Sequence Variation at a Nanobody Interface with a Bacteriocin Immunity Protein

The target is a bacteriocin immunity protein from bacteria, a member of a class that protects producing cells from their own toxin. The binder is a nanobody, numbered here sequentially along its chain.

Target sequence: MKKMTKKELIELVKKIKNCEGSEEEIDDMIDILEKNIIYPDISNLIFYDEKTPEEIIDIALAYKAIQL
Starting nanobody sequence: QVQLVESGGGSVQAGGSLRLSCAASGYTFSSSVMGWFRQAPGKEREGVAALITSLGTTYYADSVKGRFTVSLDNAKNTVYLQMNSLKPEDTALYYCAAETESILIGSDVEEYFYWGQGTQVTVSA

This is the structural model for those sequences.
């Protein structure tokens, strides 16, 4: 699997939040994100929290740093 | 070129306090993730605290929660770790770490950050 940069992951979150694609394309984007991000239930951050895409990725990075 | 310089380490008795500082050059903490890590002899480096500077959100390892506080002084471009109620188990080399711009997510956490050289904290019983 190709590793993604922080910038690429932020853009992916932007597309998901903006519903940029078919239902299948959005599901694929979420799957890619979940495979690259170590954060429990990152979909809740995306859909049920008012964080920006940059903030979401920063939260996930901080979580990985502490290894909660 | 990014440099992180930790200071404020030393020897204290259990129950004491220390404040560590991390001064950055060639790097600005204002929109980033930073962390404090520690490594005791013969152990792996572990995350102690993290700060998301844009949100002001902090995270702490369970072992230090309620005793350690991370903060940022934007004017001095310096991050602090206030360590209270110190225990002998807190004895370690403490590292400041700051998010790199070229993070490849899914890499080892050590590749996510620029690292300082560390400052020693020793807590006597």
């Amino acid at each position: 699997m190709k590793k993604m940069t922080k910038k690429e992951l932020i853009e992916l979150v932007k597309k998901i939040k903006n519903c940029e694609g078919s239902e299948e394309e959005i599901d694929d984007m979420i799957d890619i994100l979940e495979k690259n991000i170590i954060y429990p239930d990152i979909s809740n951050l995306i859909f049920y929290d008012e964080k920006t895409p940059e903030e979401i990725i920063d939260i996930a990075l901080a979580y990985k740093a502490i290894q909660l | 070129q990014v440099q992180l310089v930790e200071s404020g380490g030393g020897s204290v008795q259990a129950g004491g306090s220390l404040r560590l500082s991390c001064a950055a050059s060639g790097y600005t903490f204002s929109s980033s993730v930073m962390g404090w890590f520690r490594q005791a002899p013969g152990k792996e480096r572990e995350g102690v605290a993290a700060l998301i500077t844009s949100l002001g959100t902090t995270y702490y390892a369970d072992s230090v929660k309620g005793r350690f506080t991370v903060s940022l002084d934007n004017a001095k471009n310096t991050v602090y770790l206030q360590m209270n109620s110190l225990k002998p188990e807190d004895t370690a080399l403490y590292y400041c770490a700051a998010e790199t711009e070229s993070i490849l997510i899914g890499s080892d956490v050590e590749e996510y950050f620029y690292w300082g050289q560390g400052t020693q904290v020793t807590v006597s019983a």

Structures and binding effects alike are computed in this account, not measured, and whether any of these nanobodies binds in reality is unknown.

The modelled site combines the target's first helix and the loop before it (Lys3 to Leu9), the neighbouring Asn36 and Ile37, and a long stretch from Lys51 to Gln67. Leu61, Ala62, Ala65 and Ile66 offer a greasy surface. Around it lie the basic Lys3, Lys6 and Lys64 and the acidic Glu54, Glu55 and Asp58. In the starting model, the nanobody's Val33 (CDR1) and its Ala50, Ile52, Leu55 and Tyr59 (CDR2) cover mainly the later stretch. CDR3 reaches the first helix through Glu99, Ile103, Leu104 and Ile105, and returns to Leu61, Lys64 and Ala65 through Tyr112 and Phe113. Each variant below is compared with the template, the highest-ranked design up to that point.

1. The first variant, A50R/S107D, changes CDR2 and CDR3 together. In the template, Ala50 lies against target Ala62 and Ile66, while Ser107 hydrogen-bonds to target Lys3. The variant ranks lower, and the template is retained. Neither new side chain can be placed with confidence, so no new contacts can be read. A long, charged arginine probably suits the small, greasy surroundings of Ala50 poorly, but the paired design does not isolate its effect.

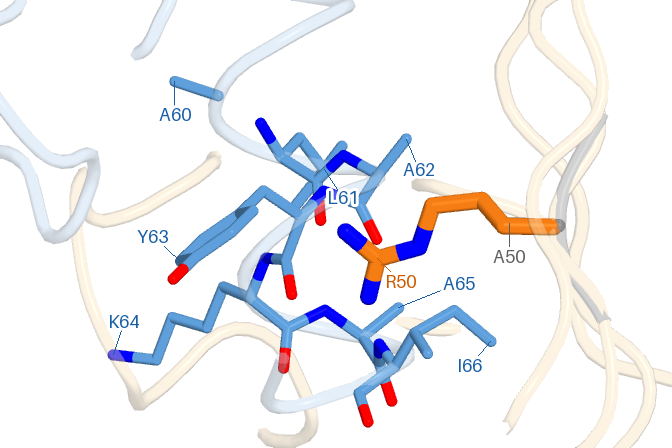
Close-up of A50R, laid onto the earlier design's pose, with the old side chain gray, the new one orange and target residues including Ala62 and Ile66 blue. Here and below, any dashes link polar atoms that lie close in one sampled model; only those that persist from model to model count as bonds in the text.

2. The next variant, L55I/I105L, exchanges one aliphatic side chain for another at two positions. Leu55 in CDR2 touches target Lys51, Glu55 and Ile59. Ile105 in CDR3 rests on target Leu9 and Asn36, and its backbone hydrogen-bonds with that of Met4. The variant ranks about level with the template, which stays in place. Ile55 keeps only Glu55, and Leu105 moves to target Met1, Lys35 and Asn36. The near-neutral result may reflect the preserved greasy character at both positions.

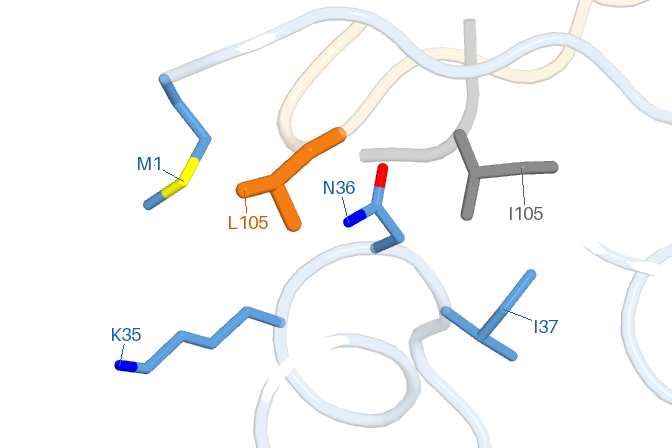
Close-up of I105L, with the old binder laid onto the new pose and target Met1, Lys35, Asn36 and Ile37 drawn.

3. Both substitutions in I52K/L55K lie in CDR2. Ile52 contacts target Asp58, Ile59 and Ala62, and Leu55 contacts Lys51, Glu55 and Ile59. This variant ranks lower, leaving the template unchanged. The model does not place either lysine reliably. Acidic target residues are nearby, but charged lysines probably replace poorly the greasy contacts with Ile59 and Ala62. Which position matters more cannot be told.

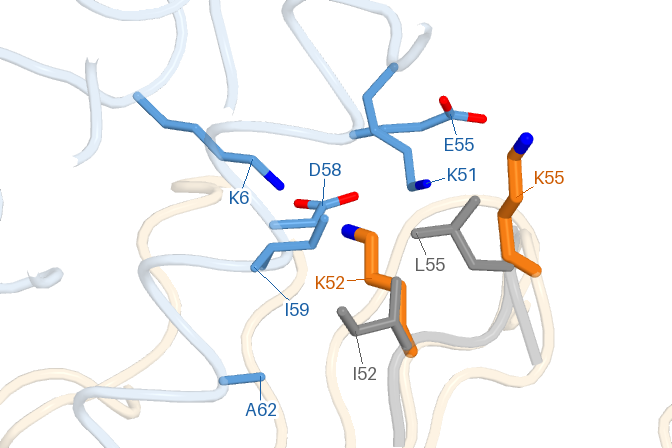
Close-up of I52K and L55K, laid onto the earlier design's pose, with target residues including Glu55, Asp58, Ile59 and Ala62 drawn.

4. S54K/I105Y again pairs CDR2 with CDR3. Ser54 only grazes target Asp58, while Ile105 touches Leu9 and Asn36 and shares a backbone hydrogen bond with Met4. The variant ranks higher and becomes the template. Lys54 now forms a salt bridge with target Glu54. Tyr105 keeps the backbone bond and covers target Thr5, Lys6, Leu9 and Ile37. Phe113 also reaches Leu61, although Ile103 loses its packing against Lys6 and Tyr112 its hydrogen bond to Lys64. Opposite charge at one position and a larger aromatic surface at the other plausibly help, in unknown proportion.

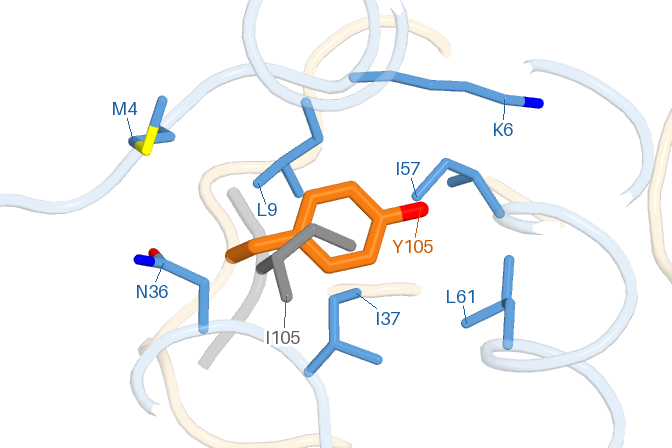
Close-up of I105Y, with target residues including Met4, Lys6, Leu9 and Ile37 drawn.

5. V33A/Y105F trims one side chain in CDR1 and one in CDR3. Val33 sits against target Asp58, Leu61 and Ala62; Tyr105 has the contacts just described. The variant ranks far lower, so the template holds. Neither replacement has a dependable position in the model. Alanine offers less greasy surface than valine, and phenylalanine lacks tyrosine's hydroxyl; either loss could contribute, and the pair does not separate them.

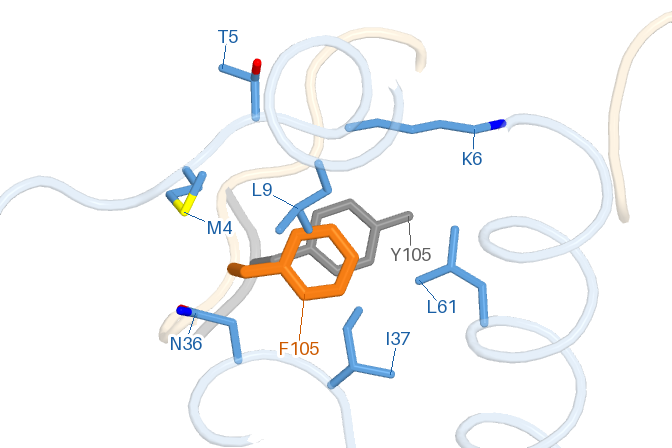
Close-up of Y105F, with target residues including Met4, Thr5, Lys6, Leu9 and Ile37 drawn.

6. In L55A/S107R, one CDR2 side chain shrinks and one CDR3 side chain grows. Leu55 touches target Glu55 in this template, and Ser107 lightly meets Lys3. The variant ranks lower and is not carried forward. Ala55 makes no lasting contact. Arg107 lies along Lys3, bringing two positive charges together, while Glu99 gains contact with Lys6. Charge repulsion at Lys3 and the lost leucine surface are both plausible causes.

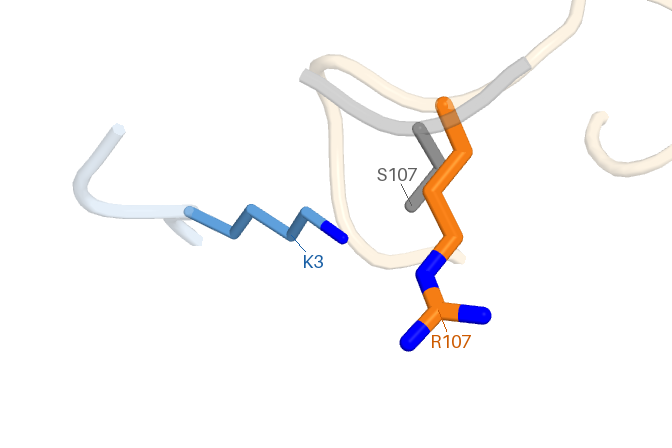
Close-up of S107R, with target Lys3 drawn.

7. S32G/Y59E alters CDR1 and the end of CDR2. Ser32 has no lasting target contact, whereas Tyr59 rests on target Ala62. The variant ranks higher and replaces the template. Gly32 comes lightly near Lys6 and Asp58, and Glu59 only brushes Ala62 and Ile66. Elsewhere, Lys54 packs against Glu54, Leu55 regains Lys51 and Glu99 reaches along Lys6, while Phe113 loses Ala65. The direct contacts of the two new residues do not explain the gain.

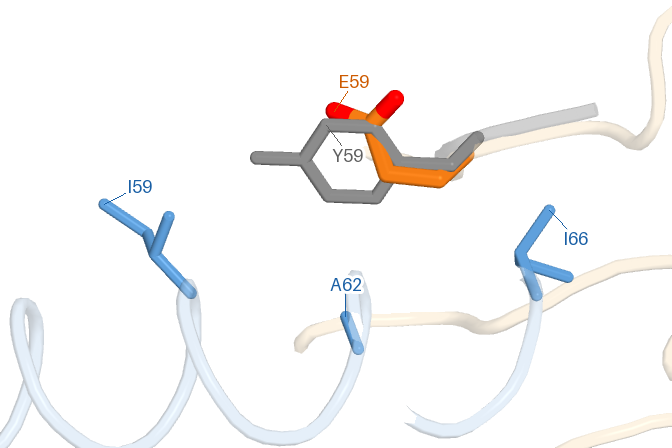
Close-up of Y59E, with target Ile59, Ala62 and Ile66 drawn.

8. A50R/F113L tests arginine in CDR2 alongside a smaller greasy residue in CDR3. Ala50 touches target Ala62 and Ile66, and Phe113 touches Leu61. The variant ranks far lower, and the template stands. Neither new residue is placed confidently. As before, a bulky charge at position 50 probably fits its greasy neighbours badly, but the loss of the phenylalanine ring may also contribute.

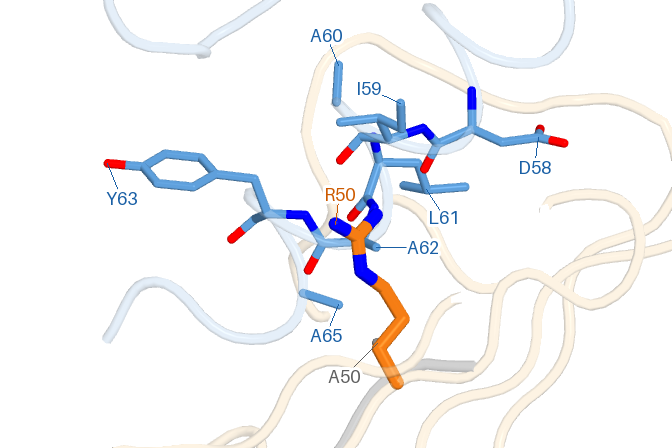
Close-up of A50R, laid onto the earlier design's pose, with target residues including Asp58, Leu61, Ala62 and Ala65 drawn.

9. K54G/S107T removes a CDR2 side chain and slightly enlarges one in CDR3. Lys54 packs against target Glu54 and forms a salt bridge with it; Ser107 lightly touches Lys3. The variant ranks lower, with no change of template. Gly54 has no lasting contact, while Thr107 lies more fully against Lys3. The lost charge pairing with Glu54 is a likely contributor, though the threonine's effect remains unseparated.

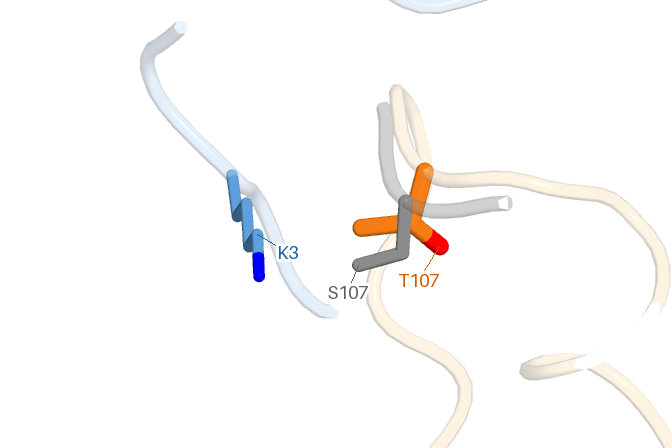
Close-up of S107T, with target Lys3 drawn.

10. I52V/D108P makes a small aliphatic change in CDR2 and introduces proline in CDR3. Ile52 contacts target Asp58, Ile59 and Ala62; Asp108 has no lasting contact. The variant ranks higher and is the new template. Val52 keeps Asp58 and Ile59 but gives up Ala62. Glu59 now lies against Ala62, Tyr63 and Ile66, while Lys54 loses its packing on Glu54. Pro108 still touches nothing steadily, so the contacts leave its share of the gain unexplained.

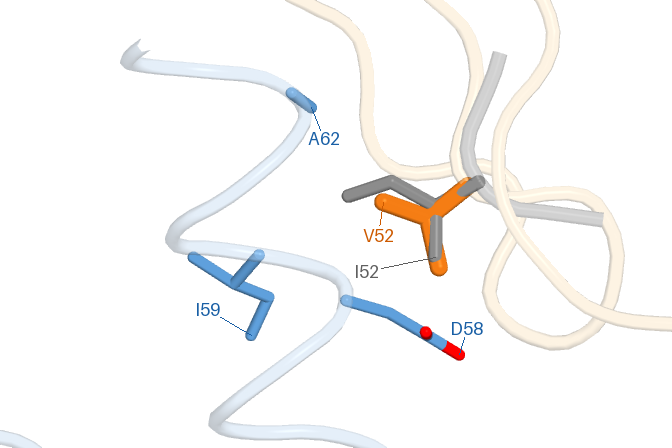
Close-up of I52V, with target Asp58, Ile59 and Ala62 drawn.

11. L104Y/G106D changes two CDR3 residues near target Lys3. Leu104 packs against that lysine, and Gly106 comes only lightly near it. The variant ranks lower, and the template persists. Tyr104 covers Lys3 and Thr5, and Asp106 also meets Lys3. Ile103 gains a backbone hydrogen bond with Lys6. Tyr105 leaves Thr5 and Lys6 for Leu61 and a side-chain hydrogen bond to the backbone of Ala60, while Val109 loses Lys64. These mixed changes give no clear reason for the result.

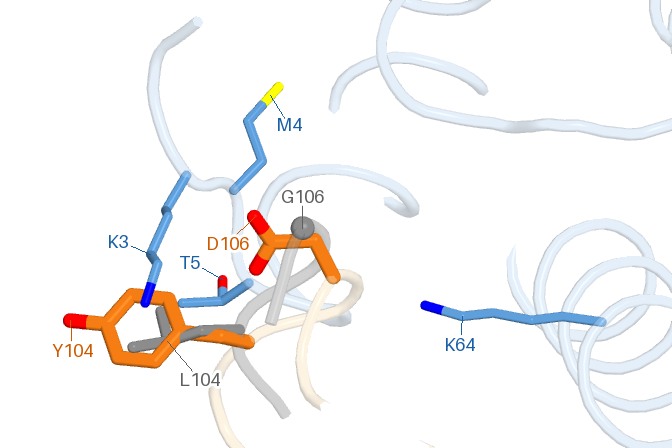
Close-up of L104Y and G106D, with target Lys3, Met4, Thr5 and Lys64 drawn.

12. K54S/E99N removes a charge from each of two loops. Lys54 is now only lightly in touch with target Glu54. Glu99, in CDR3, contacts Lys6 and Leu61 and forms a salt bridge with Lys6, despite lying near the acidic Asp58. The variant ranks lower and is set aside. Ser54 merely grazes Glu55, and Asn99 retains only Leu61. Hydrogen bonds to Gln67 from Glu59 and from the Tyr60 backbone also disappear. Neutral asparagine cannot keep the salt bridge, a plausible part of the loss.

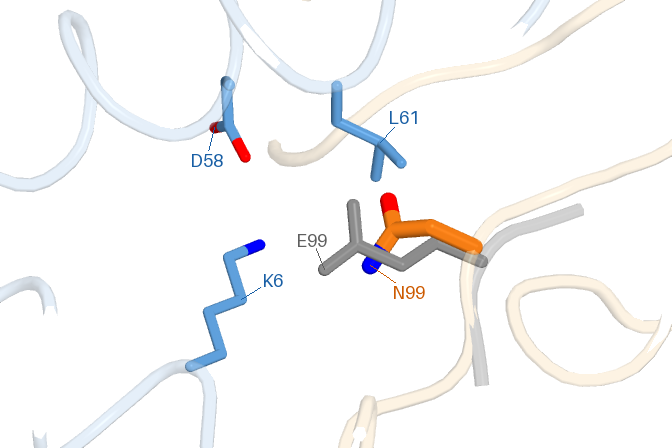
Close-up of E99N, with target Lys6, Asp58 and Leu61 drawn.

13. E101D/L104Y pairs a conservative acidic change with tyrosine at position 104, both in CDR3. Glu101 has no lasting target contact, and Leu104 packs on Lys3. The variant ranks lower; the template is kept. Asp101 remains without contact, while Tyr104 touches Lys3 and Thr5. Tyr105 adds Ile57, and Tyr112 adds a hydrogen bond to Lys64. The contacts do not account for the lower rank.

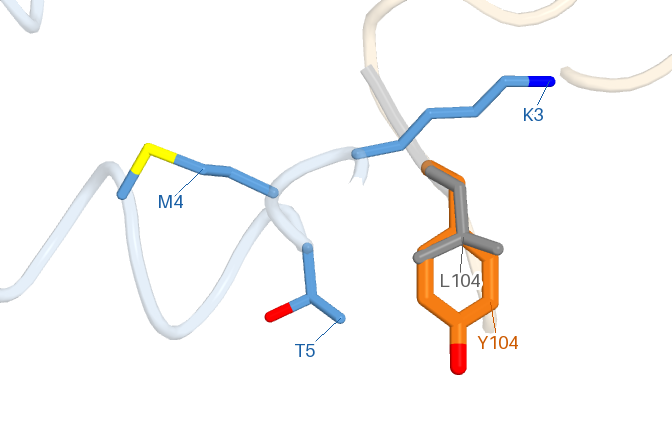
Close-up of L104Y, with target Lys3, Met4 and Thr5 drawn.

14. S102Y/L104Y places two tyrosines close together in CDR3. Ser102 lacks a lasting contact, and Leu104 again packs on target Lys3. This variant too ranks lower, so the template carries on. Tyr102 finds no steady partner, and Tyr104 covers Lys3 and Thr5. Ile103 and Tyr112 gain hydrogen bonds with Lys6 and Lys64 respectively, the former between backbones, but Tyr105 loses Thr5. Again, the visible contacts offer no convincing explanation.

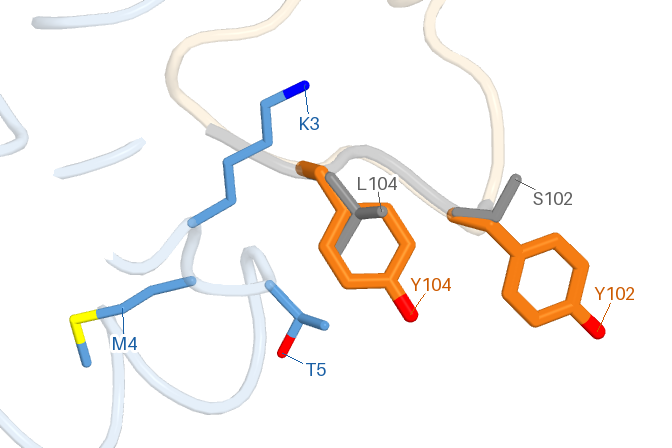
Close-up of L104Y and S102Y, with target Lys3, Met4 and Thr5 drawn.

15. S102Y/Y112V keeps tyrosine at position 102 but shortens a side chain later in CDR3. Ser102 has no lasting contact; Tyr112 lies against target Leu61 and Lys64. The variant ranks lower, and the template remains. Tyr102 is still without a partner. Val112 only skims Leu61 and no longer meets Lys64, although Phe37 gains Ala65 and Tyr105 gains Leu61. The smaller valine probably cannot replace tyrosine's broad surface.

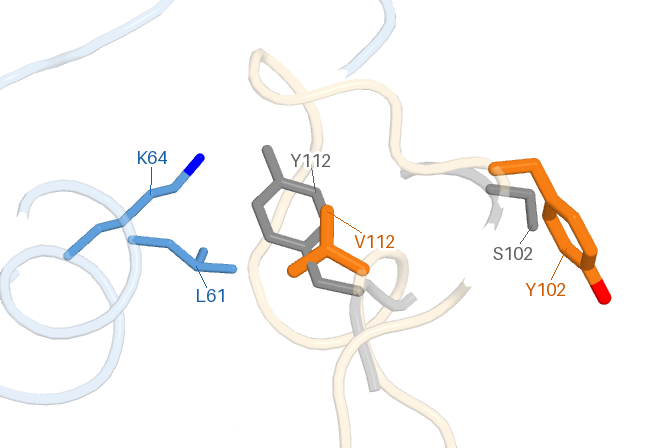
Close-up of Y112V and S102Y, with target Leu61 and Lys64 drawn.

16. V52I/E59Y returns two CDR2 positions to their starting residues. Val52 contacts target Asp58 and Ile59. Glu59 contacts Ala62, Tyr63 and Ile66 and hydrogen-bonds to Gln67. The variant ranks lower and leaves the template as it is. Ile52 regains Ala62, but Tyr59 touches only Ala62. The hydrogen bond from the Tyr60 backbone to Gln67 also goes. Loss of polar contact at Gln67 may outweigh the extra greasy contact, though the two substitutions are not separated.

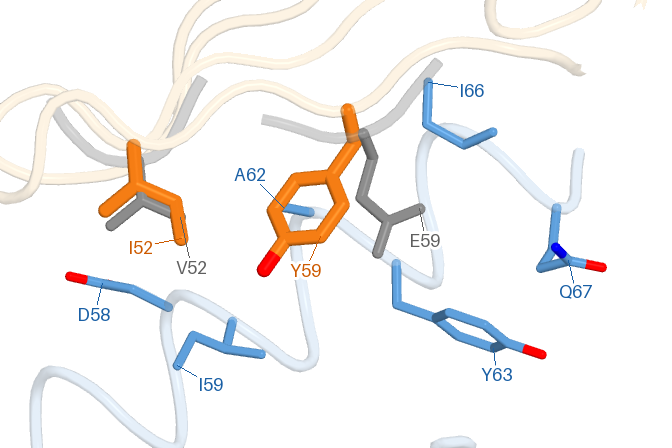
Close-up of E59Y and V52I, with target residues including Asp58, Ile59, Ala62 and Gln67 drawn.

17. G32K/V52A adds a charge in CDR1 and trims CDR2. Gly32 lightly approaches target Lys6 and Asp58, while Val52 rests on Asp58 and Ile59. The variant ranks lower, and the template is unaltered. Lys32 makes no lasting contact, and Ala52 keeps only Asp58. Both hydrogen bonds to Gln67 vanish, as does Glu99's packing on Lys6. Alanine's small size probably costs the contact with Ile59; the lysine's contribution is unclear.

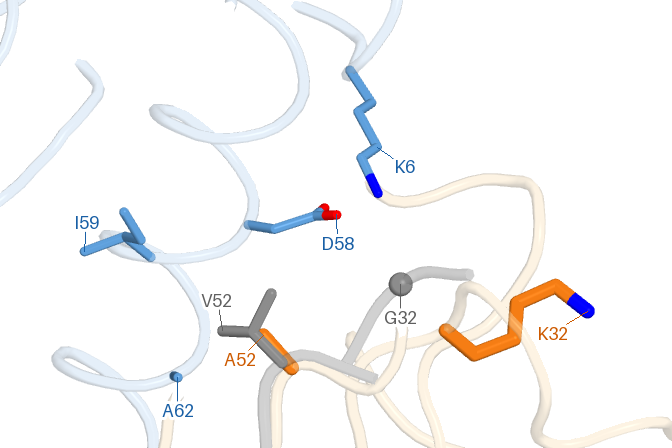
Close-up of V52A and G32K, with target Lys6, Asp58, Ile59 and Ala62 drawn.

18. I103E/F113L changes two greasy CDR3 residues. Ile103 lies lightly near target Met4, Thr5, Lys6 and Leu61, and Phe113 packs on Ala65. The variant ranks far lower, and the template is not replaced. The whole pose shifts: Glu103 only grazes Lys6, Leu113 has no steady contact, Leu104 leaves Lys3, and both hydrogen bonds to Gln67 are lost. A charge for a greasy side chain and a smaller group for an aromatic ring are both plausible causes.

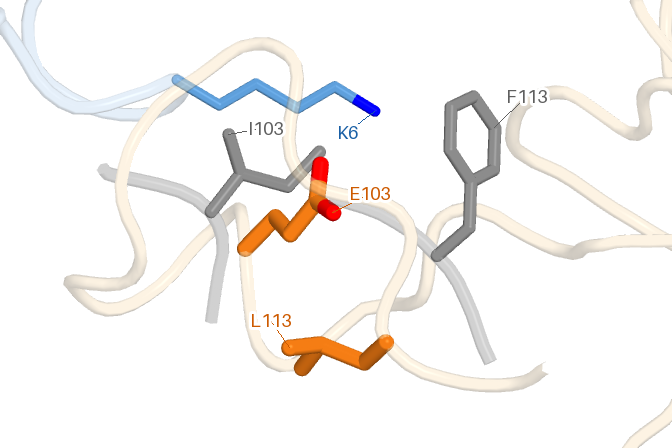
Close-up of I103E and F113L, with the old binder laid onto the new pose and target Lys6 drawn.

The highest-ranked design overall is therefore the variant from paragraph 10. It carries S32G, I52V, S54K, Y59E, I105Y and D108P relative to the start and ranks far higher than it. Confidence in its modelled interface is moderate.

Final nanobody sequence: QVQLVESGGGSVQAGGSLRLSCAASGYTFSSGVMGWFRQAPGKEREGVAALVTKLGTTEYADSVKGRFTVSLDNAKNTVYLQMNSLKPEDTALYYCAAETESILYGSPVEEYFYWGQGTQVTVSA

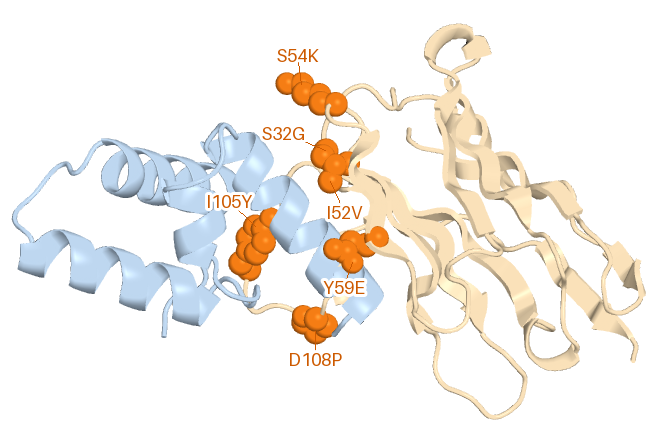
The whole final complex, with the target pale blue, the binder pale orange and the side chains that differ from the start shown as orange spheres.

The predictions favor a binder that meets the target's greasy stretch with compact side chains and its charged rim with matching partners. At position 50, small alanine fits beside target Ala62 and Ile66, and both variants with arginine there rank lower. Valine at 33 and valine or isoleucine at 52 suit the surface around Asp58, Ile59 and Ala62; the variants with alanine at either position, or lysine at 52, fare worse. Position 55 appears to want a branched aliphatic residue, since isoleucine is tolerated in a pair while lysine and alanine appear only in lower-ranked variants.

In CDR3, tyrosine at 105 covers Thr5, Lys6, Leu9 and Ile37, and tyrosine at 112 covers Leu61 and Lys64. Phenylalanine at 113 meets Ala65, and leucine there appears only in variants that rank far lower. Glutamate at 99 answers Lys6, and lysine at 54 can answer Glu54. Glutamate at 59 is favored, perhaps through Gln67. Near Lys3, leucine at 104 and serine at 107 are best left alone: tyrosine at 104 ranks lower in every pairing despite added contact, as does each replacement tried at 107.

What to avoid, on these predictions, is a bulky charge against the greasy stretch, a positive charge beside Lys3, and the trimming of side chains that fill the interface. Most of these lessons come from paired substitutions, so the weight of each single position remains uncertain. The benefits of glycine at 32 and proline at 108 are not explained by their contacts.